# Fitting a helical minibinder to the loops of a RidA protein

A phenylalanine stands out in a loop of otherwise small residues on the target, a RidA family protein from Tremellales. Two more loop segments complete the site, one carrying a glutamine and a lysine, the other a tyrosine.

Target sequence: MFMGQRKAVGPASVFGSDVIVSGGLVFSAGAVGEDEQGKLVEGTVRDRTKAAMQVVERRLATVGLDWTDVVHVTIYLSKYEQDFAAFNQAYAEGLPKDVPPPVRICVGVAALYAGTDVELSVVAALRETAA

Starting minibinder, 94 residues: SEERRRRWERAVRAAIERMRRLLEELARRDAIVRELLERTLELIKDMPLEDQYRSMVGFLRFVLFLRGPLLDPEFVKRIEAEMDRIIAEAEAAR

Structure prediction before any mutation:
């Protein structure tokens, strides 16, 4: 039986890697609404959703991918009922328009890192090599 | 340009060293931070410079979140302010 290989890409600590490539898939660490300096952006859940999607984009770029390669997204909202509509609008605006959207789960949670309101977990697929 | 790349690399190396010193201040006050720092430094030592820098930023922010509430608030505020200054100075060199 062939065992999958895994490769860490980008930053890491003992708690985890930003990106793991394994079995033709790319797993990203949870993304919160941080700017390029790792500081949570101010504003509403709309602003943090856009920032979190940019975090995902930057991580995918380290392996030559973008949002068109994302196949699965889990969304965590710490204020689900309050923020769901605004989250959805920002999320839809950030998705590519020319491919089917990824599989999606959106759930409410009790709390997120540093008291923030949105976190994304994504899985992407490596692009197939032409035969 | 090559001059801009070398300038940026020098700034980033300085930022990494300055953040390491902040983490050592935290580690002197918290044995959990000391252990985590030692393990993280070993993990990242052979990464490209950009990845080492981003790892240190993320680790410092996370450690302050995880252990900061257990430390003197004025000390934590000083470390956070110094961290922000270090990052801003490094990013200005891009």
């Amino acid at each position: 039986m062939f065992m999958g290989q895994r490769k860490a890409v980008g930053p890491a600590s003992v708690f985890g890697s930003d990106v793991i490539v394994s079995g033709g898939l790319v797993f990203s660490a949870g993304a919160v609404g941080e700017d390029e300096q790792g500081k949570l952006v101010e504003g509403t859940v709309r602003d943090r959703t856009k920032a979190a999607m940019q975090v995902v984009e930057r991580r995918l770029a380290t392996v030559g991918l973008d949002w068109t390669d994302v196949v699965h997204v889990t969304i965590y909202l710490s204020k689900y009922e309050q923020d769901f509509a605004a989250f959805n609008q920002a999320y839809a605006e950030g998705l590519p328009k020319d491919v089917p959207p990824p599989v999606r789960i959106c759930v409410g949670v009790a709390a997120l890192y540093a008291g923030t309101d949105v976190e994304l977990s994504v899985v992407a697929a490596l692009r197939e090599t032409a035969a | 340009s090559e001059e801009r790349r070398r300038r940026w690399e020098r700034a980033v190396r300085a930022a990494i060293e300055r953040m390491r010193r902040l983490l050592e201040e935290l580690a002197r006050r918290d044995a959990i931070v000391r252990e985590l720092l030692e393990r993280t430094l070993e993990l990242i030592k052979d990464m490209p410079l950009e990845d080492q820098y981003r790892s240190m930023v993320g680790f410092l922010r996370f450690v302050l979140f995880l252990r900061g509430p257990l430390l003197d608030p004025e000390f934590v505020k000083r470390i956070e302010a110094e961290m922000d200054r270090i990052i801003a100075e490094a990013e200005a060199a891009r």

None of these binders was made or tested, so every structure and every effect on binding is a prediction. Each step compares one substitution with the working design, the best variant so far.

## Step 1: Arginine 61 to alanine

What happens on changing arginine 61 to alanine in the binder's third helix?

Result: The substitution is predicted to be strongly deleterious. Arg61 hydrogen-bonds to the backbone of target Gln37 and Gly38 and rests against Gly38 and Lys39. A methyl side chain cannot supply those bonds, which may be why the variant has no reliable modelled placement.

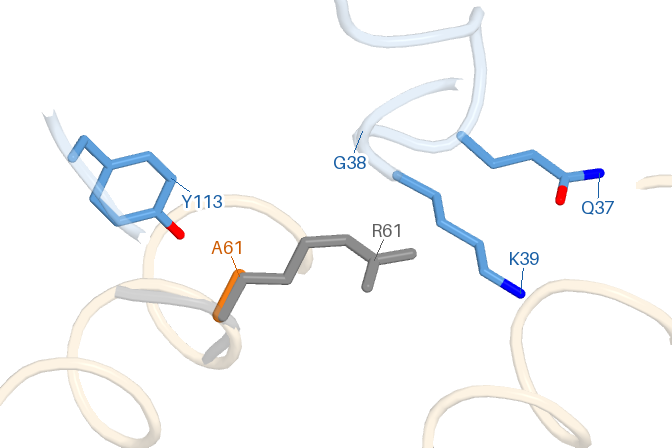
Arginine 61 to alanine, overlaid on the earlier pose, with the old side chain gray, the new one orange and target Gln37, Gly38, Lys39 and Tyr113 blue. Throughout, dashed lines are the polar contacts of just the one model drawn; some don't hold up in repeat predictions, and the text doesn't count them.

## Step 2: Aspartate 51 to leucine

How does the design respond to changing aspartate 51 to leucine, earlier in the same helix?

Result: The variant is a far poorer predicted binder. Asp51 lies against target Gly10, whereas with leucine the binder's position is uncertain. That modest contact does not by itself explain so large a loss.

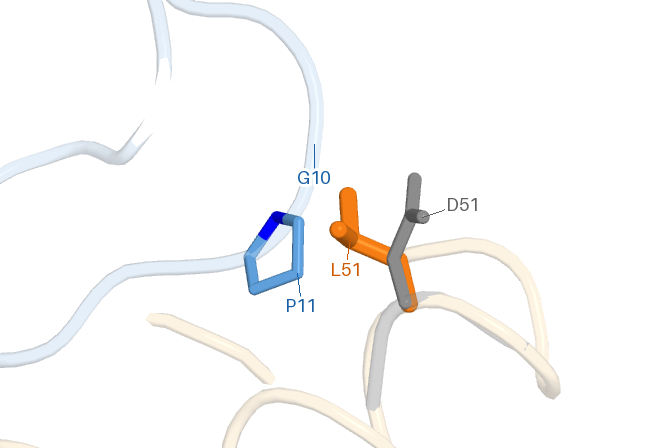
Aspartate 51 to leucine, overlaid on the earlier pose beside target Gly10 and Pro11.

## Step 3: Arginine 61 to threonine

What about a small polar side chain, taking arginine 61 to threonine?

Result: This is predicted to diminish binding sharply, and no dependable complex emerges. Threonine can form hydrogen bonds, but is probably too short to reach the backbone of target Gln37 and Gly38.

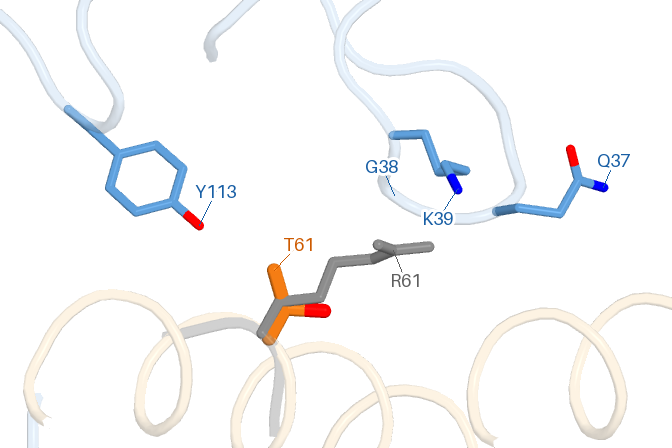
Arginine 61 to threonine, near target Gln37, Gly38, Lys39 and Tyr113.

## Step 4: Leucine 43 to isoleucine

What does moving a branch point do, changing leucine 43 to isoleucine in helix 2?

Result: The substitution is predicted to boost binding, and it joins the working design. Leu43 touches target Ala12 and Ser13, while Ile43 meets Val14. Elsewhere, binder Leu36 gains contact with target Val14, binder Thr40 hydrogen-bonds to that valine's backbone, and binder Phe62 reaches target Tyr113. Branching nearer the main chain may let the helix sit more snugly along the loop.

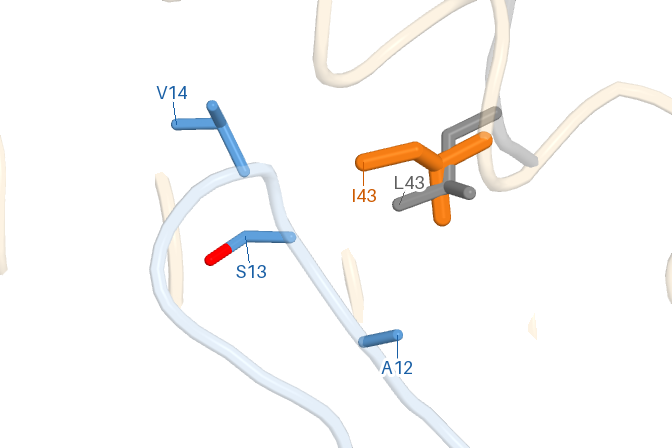
Leucine 43 to isoleucine, beside target Ala12, Ser13 and Val14.

## Step 5: Threonine 40 to alanine

One helical turn away, what follows from changing threonine 40 to alanine?

Result: Predicted binding falls steeply. Thr40 nestles against target Ser13 and bonds to the Val14 backbone. Alanine lacks both the hydroxyl and the branch, a plausible reason why the variant finds no convincing position.

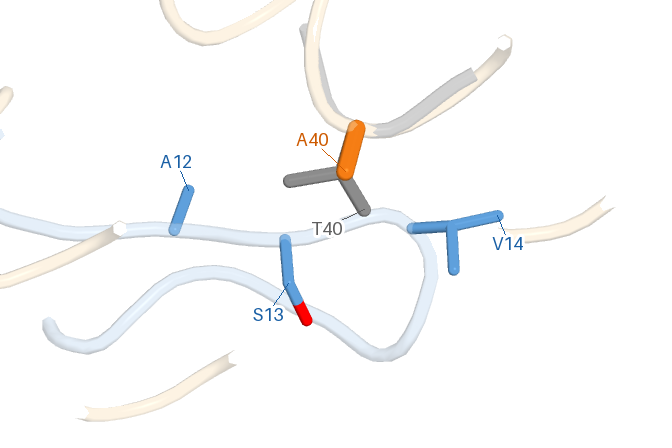
Threonine 40 to alanine, overlaid on the earlier pose beside target Ala12, Ser13 and Val14.

## Step 6: Aspartate 51 to alanine

How does trimming aspartate 51 to alanine affect the design?

Result: It is predicted to be highly deleterious. With the aspartate beside target Gly10 gone, the complex cannot be modelled reliably. Since alanine fares as leucine does, excess bulk is unlikely to be the shared cause.

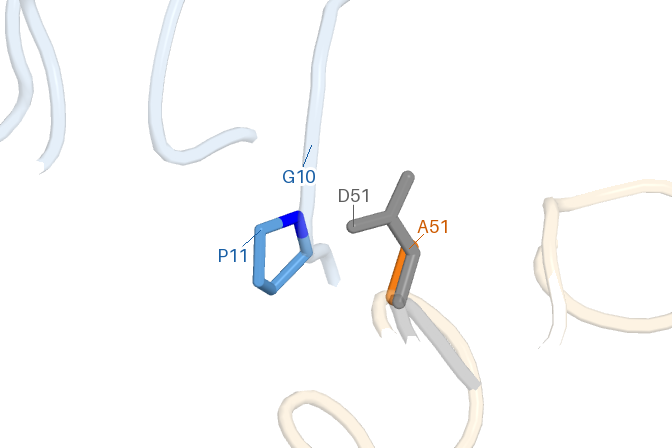
Aspartate 51 to alanine, overlaid on the earlier pose near target Gly10 and Pro11.

## Step 7: Arginine 61 to glutamate

What comes of reversing a charge, from arginine 61 to glutamate?

Result: This gives a much poorer predicted binder, with no trustworthy placement. Arginine can donate hydrogen bonds to the backbone carbonyls of target Gln37 and Gly38, and a carboxylate cannot. Together with alanine and threonine, this suggests a need for both reach and donor groups.

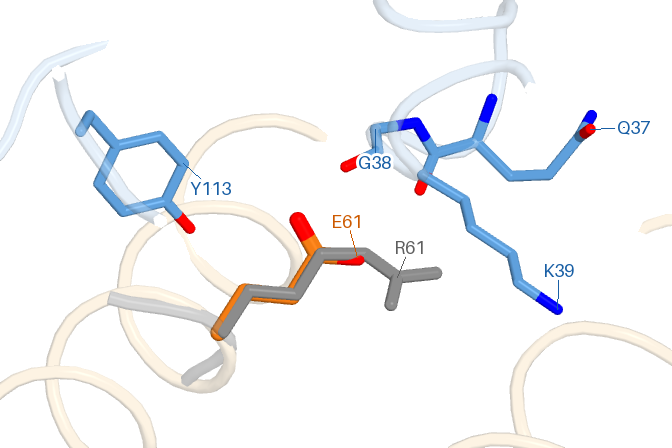
Arginine 61 to glutamate, overlaid on the earlier pose near target Gln37, Gly38, Lys39 and Tyr113.

## Step 8: Valine 57 to lysine

What is the effect of changing valine 57 to lysine in helix 3?

Result: The substitution is predicted to diminish binding. Val57 only grazes target Gln37, whereas lysine lies against it and hydrogen-bonds to the Glu36 backbone. These added contacts do not explain the decline, though confining a flexible, charged side chain may cost more than they return.

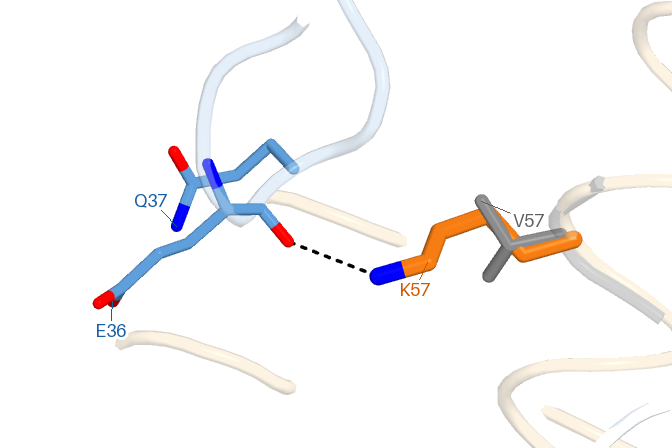
Valine 57 to lysine, beside target Glu36 and Gln37.

## Step 9: Phenylalanine 65 to aspartate

Further along helix 3, how does phenylalanine 65 to aspartate fare?

Result: The variant is a poorer predicted binder. Both side chains contact target Tyr113 and Ala114, so the difference probably lies in their chemistry. An aromatic ring offers those residues a broad nonpolar face, while a small carboxylate prefers water.

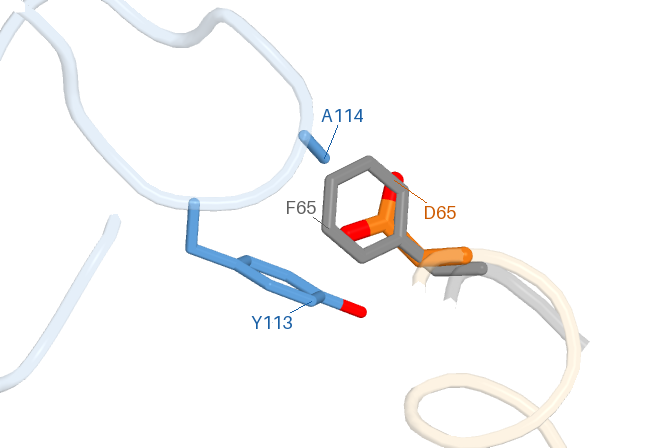
Phenylalanine 65 to aspartate, beside target Tyr113 and Ala114.

## Step 10: Threonine 40 to isoleucine

What happens when one branched residue replaces another, from threonine 40 to isoleucine?

Result: A large loss of binding is predicted, and the binder's placement becomes unclear. Isoleucine has no hydroxyl to offer the backbone of target Val14, and it adds bulk near Ser13. Branching alone appears insufficient.

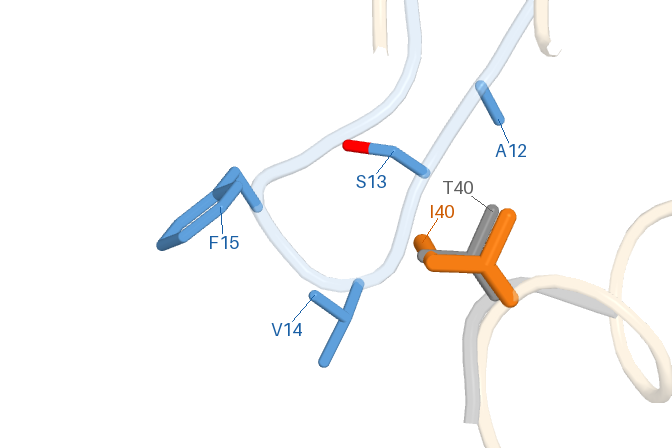
Threonine 40 to isoleucine, overlaid on the earlier pose beside target Ala12, Ser13, Val14 and Phe15.

## Step 11: Aspartate 51 to asparagine

What does an amide do in place of an acid, changing aspartate 51 to asparagine?

Result: It is predicted to diminish binding greatly. Asparagine is nearly the same shape and could in principle fit beside target Gly10, yet no reliable complex results. The negative charge may therefore matter, although Asp51 shows no salt bridge to the target.

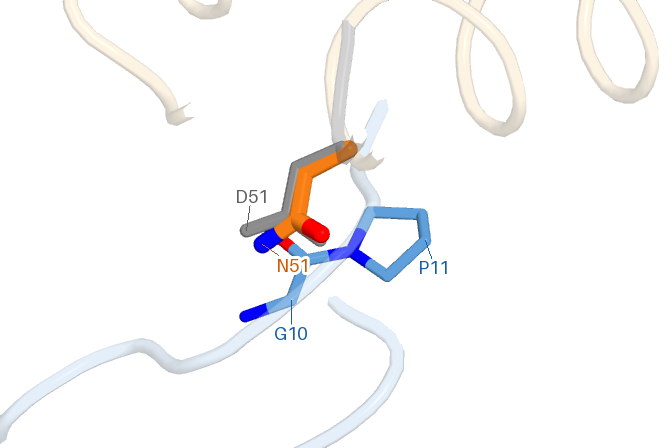
Aspartate 51 to asparagine, overlaid on the earlier pose beside target Gly10 and Pro11.

## Step 12: Isoleucine 87 to leucine

Over in helix 4, how does isoleucine 87 to leucine compare?

Result: The substitution is predicted to be neutral, and the working design keeps Ile87. Either isomer rests against target Gln37, suggesting that this contact tolerates a change of branching.

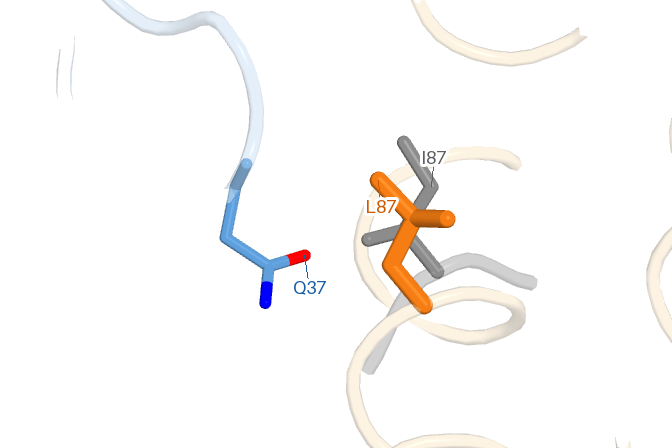
Isoleucine 87 to leucine, beside target Gln37.

## Step 13: Aspartate 51 to serine

What follows from changing aspartate 51 to serine, with its small hydroxyl side chain?

Result: Serine makes a far poorer predicted binder. The arrangement that holds Asp51 against target Gly10 gives way to an uncertain one. As with asparagine, polarity without charge seems inadequate.

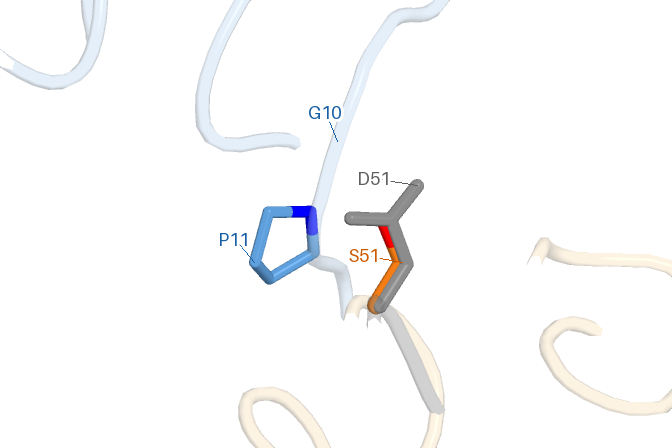
Aspartate 51 to serine, overlaid on the earlier pose near target Gly10 and Pro11.

## Step 14: Phenylalanine 59 to tyrosine

What does an added hydroxyl do in helix 3, taking phenylalanine 59 to tyrosine?

Result: The substitution is predicted to be strongly deleterious. Phe59 contacts target Ser13, while tyrosine meets target Phe15 instead. The hydroxyl may force the ring to shift, but the change of partner alone does not account for the size of the loss.

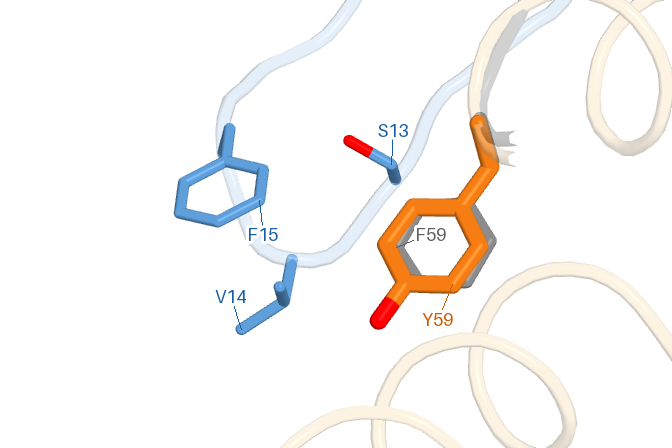
Phenylalanine 59 to tyrosine, near target Ser13, Val14 and Phe15.

## Step 15: Arginine 54 to aspartate

How does the same helix respond to changing arginine 54 to aspartate?

Result: Predicted binding is greatly diminished. In the working design, Arg54 lies against target Pro11 and hydrogen-bonds to the Glu36 backbone, linking two loops. Short, acidic aspartate probably cannot span them, and the variant has no dependable placement.

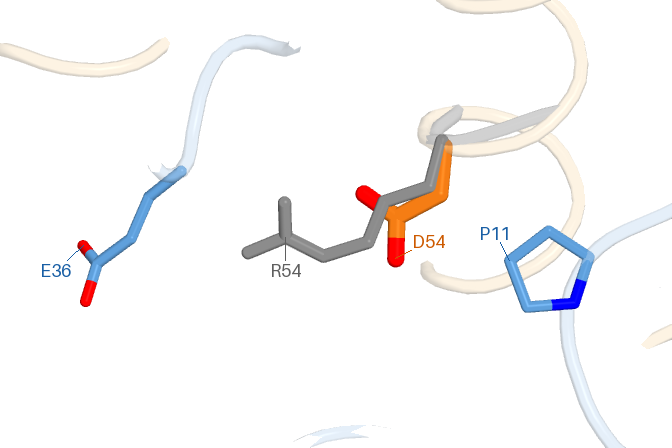
Arginine 54 to aspartate, overlaid on the earlier pose near target Pro11 and Glu36.

## Step 16: Aspartate 51 to leucine

With Ile43 now in the binder, how does aspartate 51 to leucine fare?

Result: As in step 2, it is predicted to be highly deleterious. Replacing the residue beside target Gly10 again leaves the complex uncertain, so the altered helix 2 does not appear to compensate.

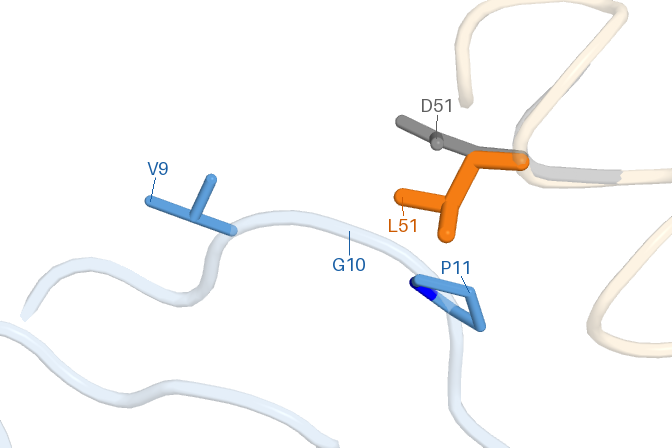
Aspartate 51 to leucine, overlaid on the earlier pose beside target Val9, Gly10 and Pro11.

## Step 17: Threonine 40 to histidine

What about a polar ring in helix 2, changing threonine 40 to histidine?

Result: This is a poorer predicted binder, though the loss is smaller than with alanine or isoleucine. Histidine merely brushes target Ala12, Ser13 and Val14, without threonine's backbone hydrogen bond. Binder Leu36 and Arg39 also lose target Val14, and binder Glu91 loses target Gln37. The larger ring may nudge the binder away from the loops.

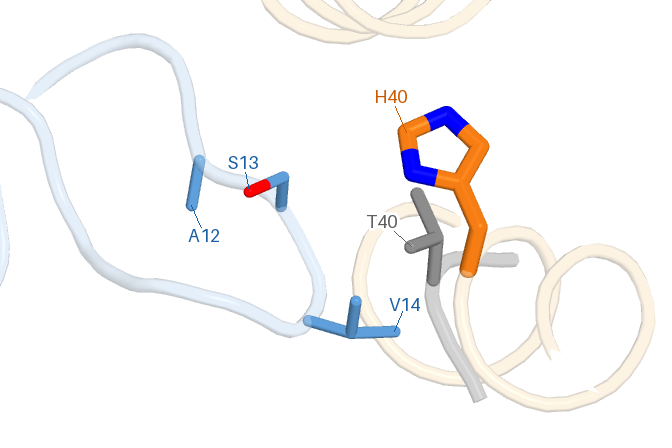
Threonine 40 to histidine, near target Ala12, Ser13 and Val14.

## Step 18: Methionine 83 to isoleucine

What is the effect of changing methionine 83 to isoleucine in helix 4?

Result: It is predicted to be neutral and is not carried forward. Neither side chain touches the target consistently. Binder Asp84 gains a salt bridge to target Lys39 while binder Glu91 loses contact with target Gln37, changes that may offset each other.

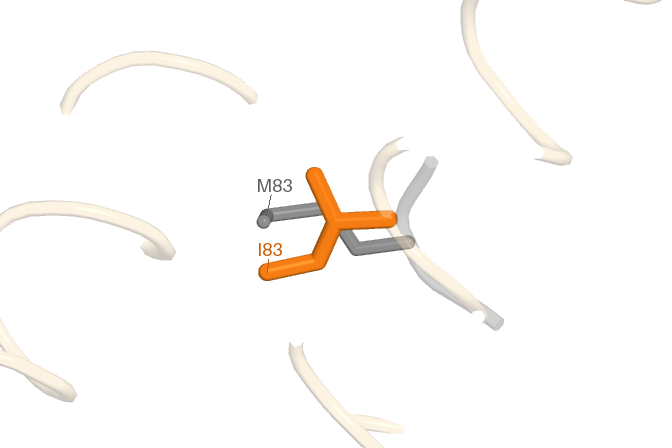
Methionine 83 to isoleucine, with no target residue near enough to be drawn.

## Step 19: Phenylalanine 62 to lysine

What happens in helix 3 on changing phenylalanine 62 to lysine?

Result: The substitution is predicted to be beneficial and enters the working design. Lysine keeps the contacts with target Phe15 and Tyr113, and binder Phe59 and Leu66 now meet Phe15 too. Its slimmer chain may make room for these neighbours, and its positive charge could interact favorably with the aromatic rings.

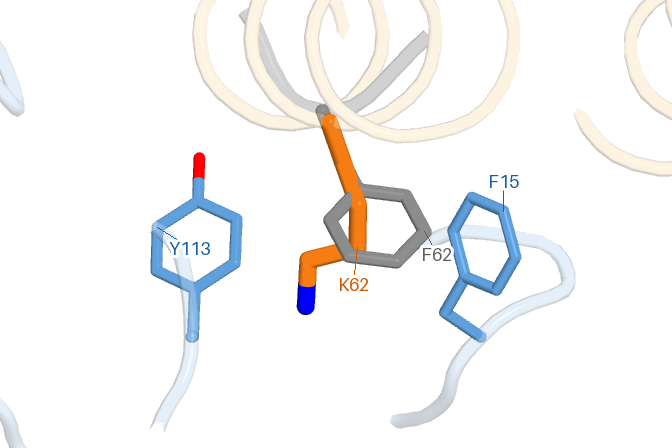
Phenylalanine 62 to lysine, beside target Phe15 and Tyr113.

## What this target wants from a binder

The best design combines leucine 43 to isoleucine with phenylalanine 62 to lysine. It is a far better predicted binder than the start, with a confidently modelled interface.

Final sequence: SEERRRRWERAVRAAIERMRRLLEELARRDAIVRELLERTLEIIKDMPLEDQYRSMVGFLRKVLFLRGPLLDPEFVKRIEAEMDRIIAEAEAAR

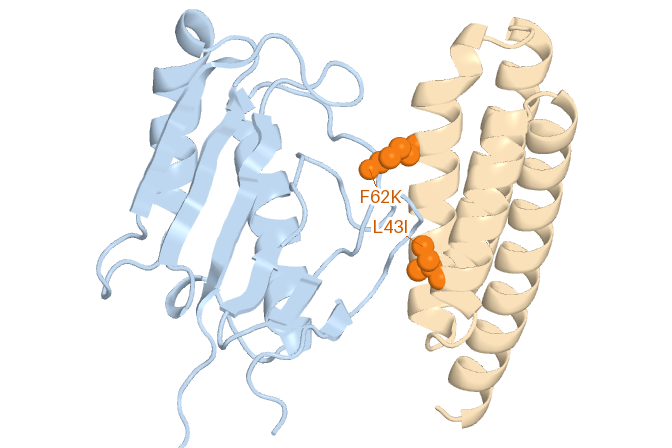
The whole final complex, with the target pale blue, the binder pale orange and the substituted Ile43 and Lys62 as orange spheres.

The predictions favor a binder that hydrogen-bonds to the backbone of the target's loops. Long arginines at binder positions 54 and 61 reach target Glu36 through Gly38, and compact Thr40 bonds to target Val14. Binder Ser55 does likewise with target Ala12, though it is never varied. Beside target Gly10, Asp51 is strongly preferred to every replacement tried, for reasons the contacts leave open.

Around these anchors, the predictions favor isoleucine at 43 against target Ser13 and Val14, phenylalanine at 59 against target Ser13 and Phe15, and phenylalanine at 65 against target Tyr113 and Ala114. Lysine at 62 suits the target's two aromatic residues, and position 87 accepts isoleucine or leucine.

They disfavor short or acidic replacements for the two arginines, removal of the Thr40 hydroxyl or the Asp51 carboxylate, tyrosine at 59 and aspartate at 65. Lysine at 57 is also disfavored, despite the contacts it adds.